Reading a nanobody interface one design at a time

The starting design is a 126-residue nanobody that rests its CDR3 loop against the strands and a neighboring loop of its target, a DUF167 domain-containing protein from Thermoflavifilum.

Target sequence: MQTTLTIHVHAPARQARYRWLDTSTLKMHVCAPREKGKANEQLIADLASHLHLNKQDIQMVSGHTSTLKRVILPLSLEEIHQRMP

Starting design: QVQLQESGGGLVQAGGSLRLSCAASERLSSNFLVGWFRQGPGKEREFAAAILVSGGSTYYADSVKGRFTISRDNDKNTVYLQMNSLKPDDTAVYYCAATYGGDYEYLRDDDYYDYWGQGTQVTVSS

Numbering runs sequentially along each chain, without an antibody scheme. Binder D109, D110 and D111 form salt bridges with R14 in the target's loop. On the strands, binder Y100 lies against target H8 and L21, Y106 against R17 and Y112 against H29, while binder D103 pairs with R19 and D114 with K27. Every structure and binding change here is computed, and none is confirmed by measurement. Each design mutates the incumbent, the best design so far, and is compared with it.

Q: What happens with D to S at position 114, in CDR3?

A: Predicted affinity is lower. Binder D114 hydrogen-bonds to target H10 and forms a salt bridge with K27. Serine is shorter and uncharged, so it probably cannot serve both, though the variant has no reliable pose to show this.

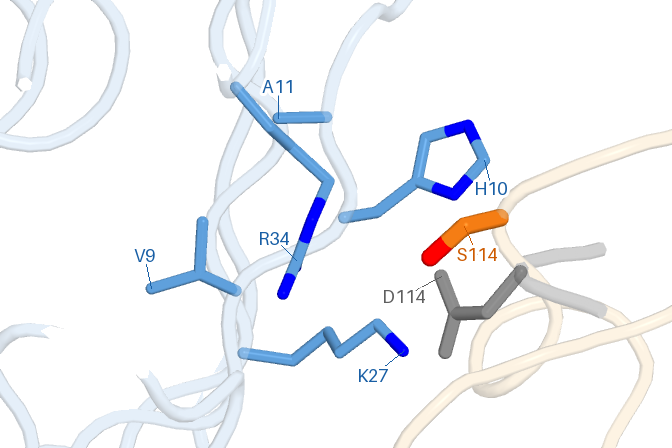
D to S at position 114 near target H10 and K27, with the old side chain gray, the new one orange and target residues blue. The close-ups each come from a single predicted structure, whose polar contacts are dashed; some don't hold up in repeat predictions, and the text doesn't count them.

Q: How about D to Y at position 103 with Y to R at position 113, both in CDR3?

A: The pair is predicted to diminish binding. Binder D103 pairs with target R19, while Y113 only grazes H10. Adding bulk and positive charge near a basic surface may be costly, but the new pose is uncertain and neither mutation can be singled out.

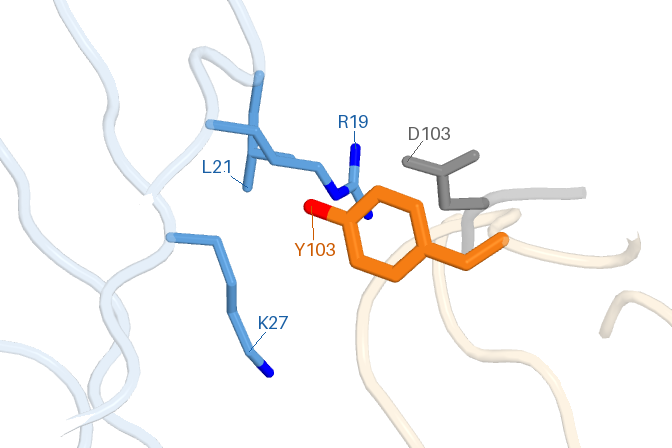
D to Y at position 103, overlaid on the earlier pose, near target R19, L21 and K27.

Q: And Y to E at position 100 with Y to Q at position 113?

A: This is computed to be unfavorable. Binder Y100 covers target H8 and L21, and its backbone hydrogen-bonds to K27. Glutamate would put a charge beside a hydrophobic leucine, a plausible penalty, although position 113 also loses its ring and no dependable pose emerges.

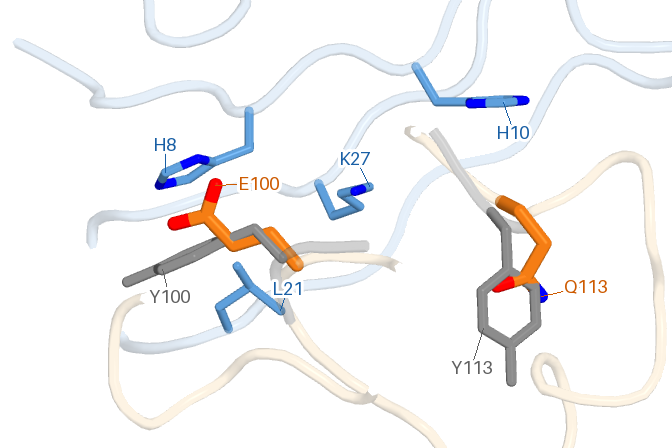
Y to E at position 100 and Y to Q at position 113, overlaid on the earlier pose, near target H8, H10, L21 and K27.

Q: What does D to A at position 103 do?

A: It is predicted to be harmless, with no clear gain, so the incumbent stays. Alanine gives up the salt bridge and only brushes target R19, and binder D110 loses its bridge to R14. Evidently a modelled salt bridge need not bring a net benefit.

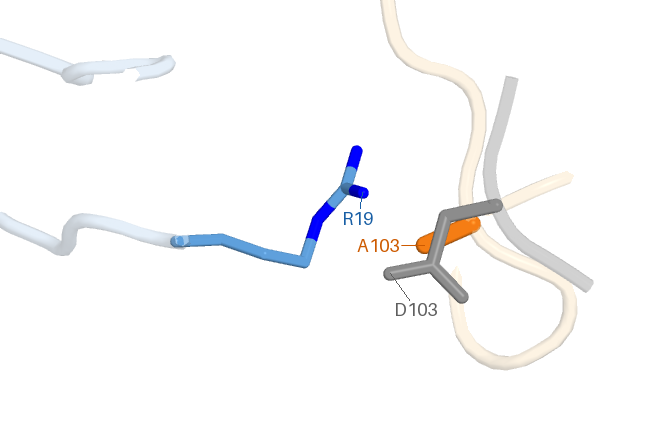
D to A at position 103, beside target R19.

Q: What about Y to L at position 100 with D to E at position 103?

A: Predicted affinity is lower. Leucine removes the ring lying against target H8 and L21, while glutamate lengthens the acid facing R19. Either could disturb the fit, and the pose is too uncertain to say which.

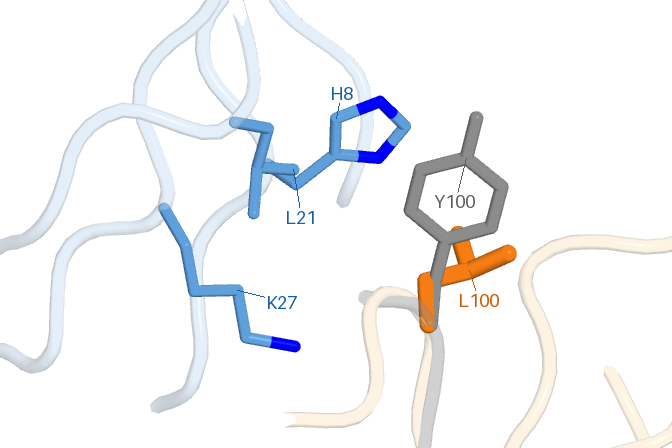
Y to L at position 100, overlaid on the earlier pose, near target H8, L21 and K27.

Q: What follows from F to Y at position 32, in CDR1, with Y to W at position 106, in CDR3?

A: Predicted affinity is about the same, and the incumbent stays. Binder F32 has no consistent target contact, and Y106 rests against target R17. Both positions remain aromatic, which may explain the tolerance, though the variant cannot be placed reliably.

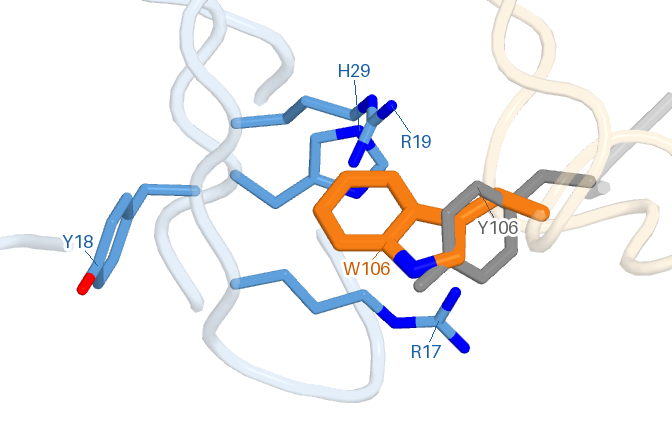
Y to W at position 106, near target R17, Y18, R19 and H29.

Q: How does the design fare with G to D at position 102 and D to E at position 110, both in CDR3?

A: The combination is predicted to be harmful. Binder G102 skims target R19, and D110 pairs with R14. The new acids look complementary to those arginines, but losing glycine's flexibility or lengthening a side chain could strain the loop. No trustworthy pose settles the matter.

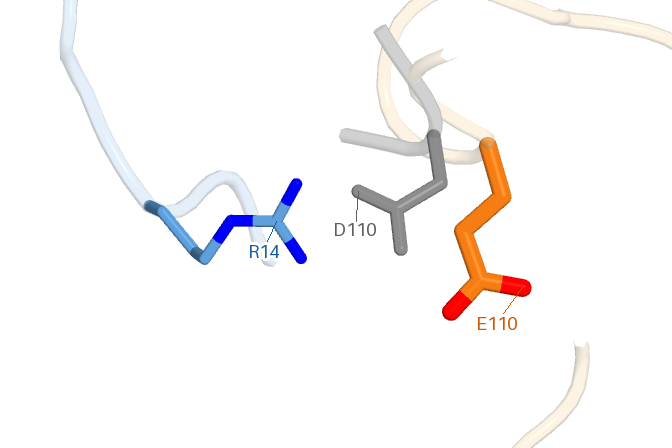
D to E at position 110, beside target R14.

Q: What does Y to L at position 100 do alone?

A: It is predicted to diminish binding, so this mutation carries a cost without the change at 103. The pose is unresolved, but leucine may be a poor substitute for tyrosine's flat face against target H8 and L21.

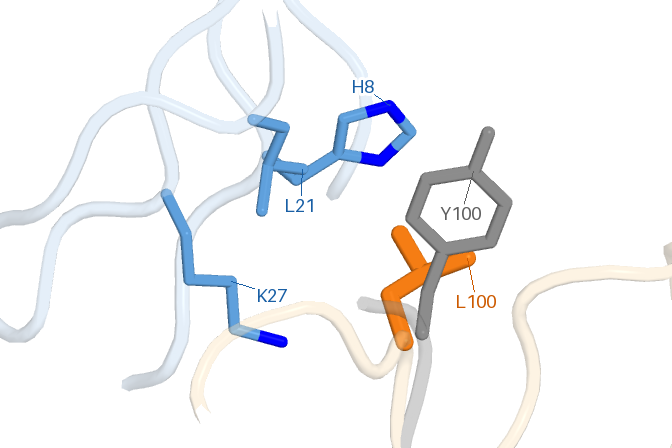
Y to L at position 100, overlaid on the earlier pose, near target H8, L21 and K27.

Q: What about T to P at position 99 with G to F at position 102, both in CDR3?

A: The pair is predicted to boost binding and is carried into the new incumbent. Proline loses threonine's hydrogen bond to target K27, while the backbone of F102 gains one to R19. Elsewhere, binder Y112 now lies against K27 and bonds to it through its backbone, and D114 meets H8. Both mutations restrict backbone freedom and may settle the loop into a closer fit, but the credit cannot be divided.

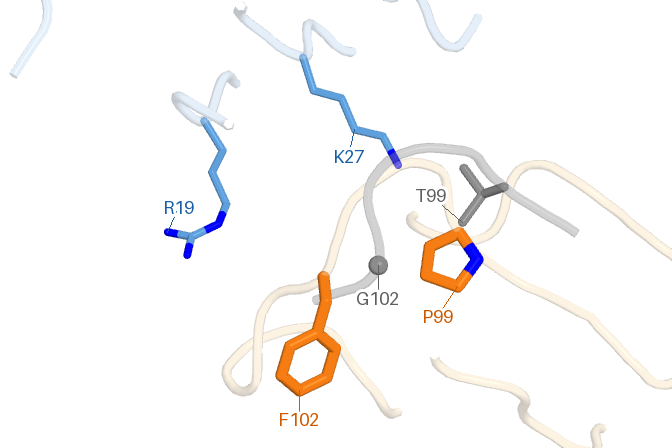
T to P at position 99 and G to F at position 102, near target R19 and K27.

Q: How about D to F at position 111, in CDR3?

A: Predicted affinity is much lower. Binder D111 nestles against target A13 and R14, hydrogen-bonding to the backbone of R14 and, through its own backbone, to H10. A phenyl ring cannot replace the side chain's hydrogen bonding and probably crowds this loop, though its placement is uncertain.

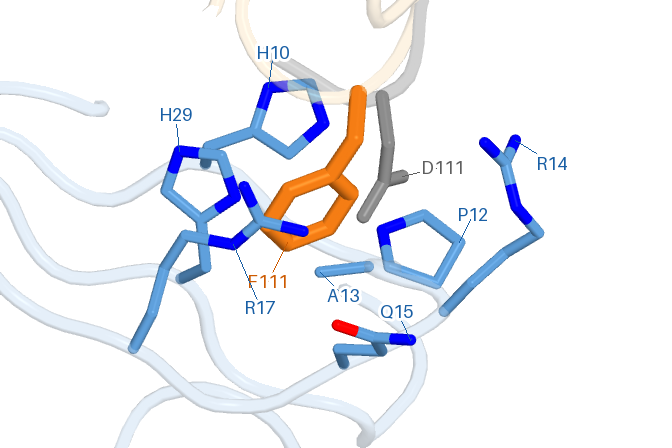
D to F at position 111, overlaid on the earlier pose, near target H10, A13, R14 and R17.

Q: And Y to W at position 112, in CDR3?

A: Predicted affinity is much higher, and this design becomes the incumbent. Tryptophan keeps tyrosine's contacts with target K27 and H29 and also reaches R19 and L21. Its broader ring probably fills the space between these strand residues more completely. Binder F102 loses its backbone bond to R19, but E105 forms a salt bridge with that arginine, Y106 leans against it, and D114 hydrogen-bonds to H8.

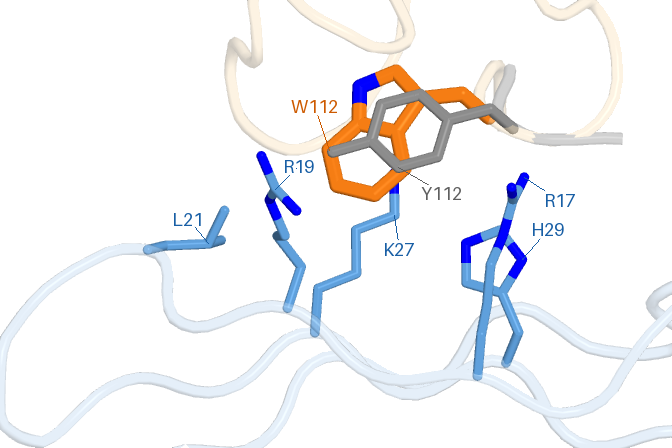
Y to W at position 112, among target R17, R19, L21, K27 and H29.

Q: What happens with Y to G at position 100?

A: This is computed to be strongly unfavorable. Binder Y100 now covers target L68 as well as H8 and L21. Glycine leaves no side chain for that patch and may loosen the loop, and the variant has no well-defined pose.

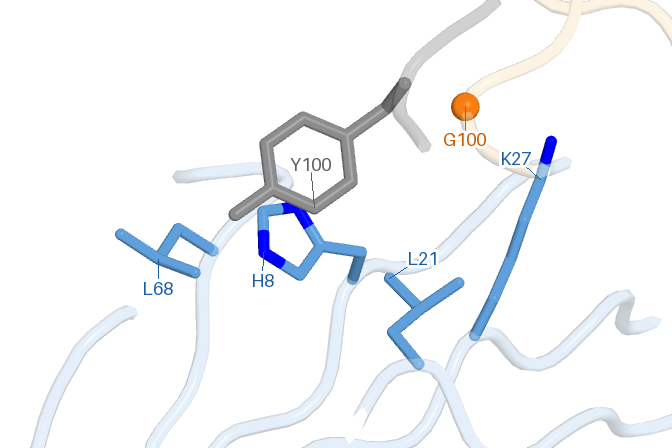
Y to G at position 100, near target H8, L21, K27 and L68.

Q: What does D to E at position 110 do alone?

A: It is predicted to be harmful. Glutamate keeps the salt bridge to target R14, but binder D109 loses its own. The extra length seems to upset how neighboring acids share the arginine, even though the charge is unchanged.

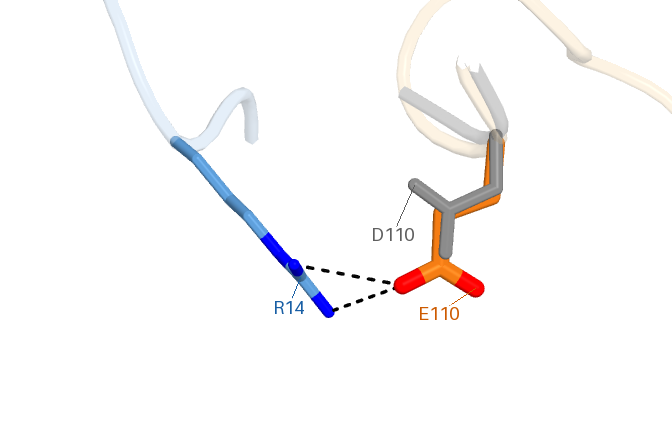
D to E at position 110, beside target R14.

Q: What does D to A at position 103 do in the current incumbent?

A: Here it is predicted to be helpful, and it is carried forward. Alanine loses the salt bridge but stays against target R19. With binder E105 now pairing with that arginine, D103 may be a redundant charge that is costly to shield from water. That would fit the same mutation being neutral before E105 was engaged.

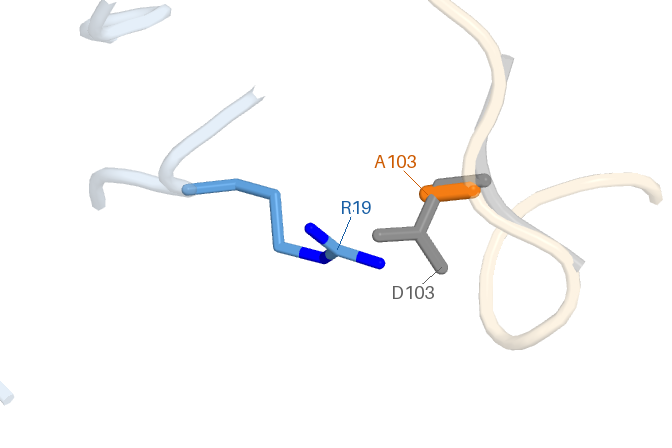
D to A at position 103, beside target R19.

Q: What follows from Y to I at position 100 with Y to W at position 106?

A: The pair is computed to be roughly neutral, so the incumbent stays. Isoleucine contacts target H8 and K27 and keeps the backbone bond, but leaves L21 and L68, and binder W112 also loses L21. W106 lies against R17 and R19 as tyrosine does. The larger ring might offset the losses, but the contacts do not show this.

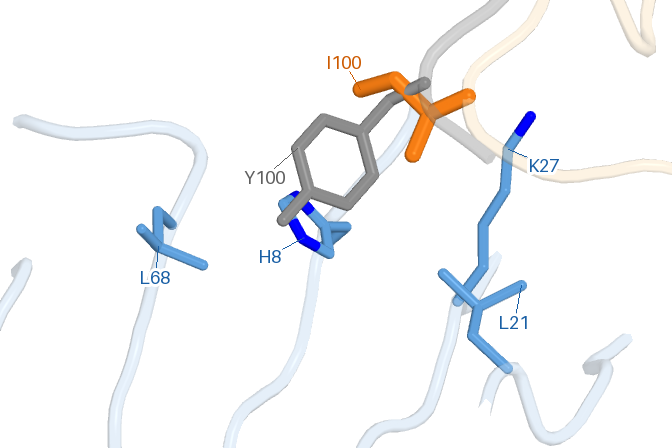
Y to I at position 100, near target H8, L21, K27 and L68.

Q: And Y to L at position 100 in this incumbent?

A: It is predicted to diminish binding sharply. Leucine keeps target H8, L21 and the backbone bond to K27 but misses L68. Binder Y106 also parts from R19, and W112 from L21, suggesting that position 100 helps seat the other rings. The contacts do not fully explain why the isoleucine design, with similar losses, fares better.

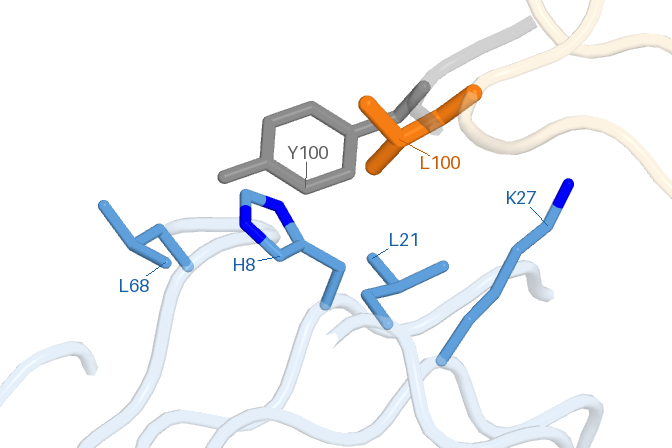
Y to L at position 100, near target H8, L21, K27 and L68.

The best design overall carries T to P at position 99, G to F at position 102, D to A at position 103 and Y to W at position 112. Its predicted affinity is much higher than at the start, and its interface is modelled with confidence.

Final design: QVQLQESGGGLVQAGGSLRLSCAASERLSSNFLVGWFRQGPGKEREFAAAILVSGGSTYYADSVKGRFTISRDNDKNTVYLQMNSLKPDDTAVYYCAAPYGFAYEYLRDDDWYDYWGQGTQVTVSS

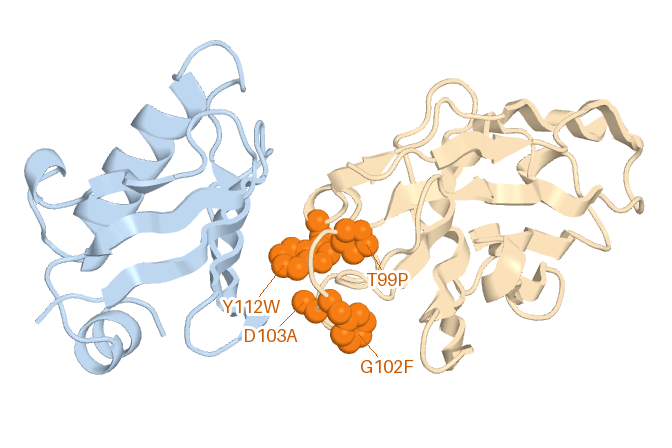
The final complex, with the target pale blue, the binder pale orange and side chains that differ from the start as orange spheres.

Against this target, the predictions favor broad rings on the strands: tryptophan at binder position 112, spanning target R19, L21, K27 and H29, and tyrosine at 100, covering H8, L21 and L68. An aromatic at 106 lies along R17 and R19. They also favor short acids at the basic sites, with binder D109, D110 and D111 gathered around target R14 and R17, and D114 serving H10 and K27. Proline at 99 and phenylalanine at 102 are favored as a pair, and alanine suits 103 once binder E105 engages R19.

The predictions argue against leucine or glycine at 100, glutamate at 110, phenylalanine at 111 and serine at 114. Although the site is basic, the placement of each acid appears to matter more than the total negative charge.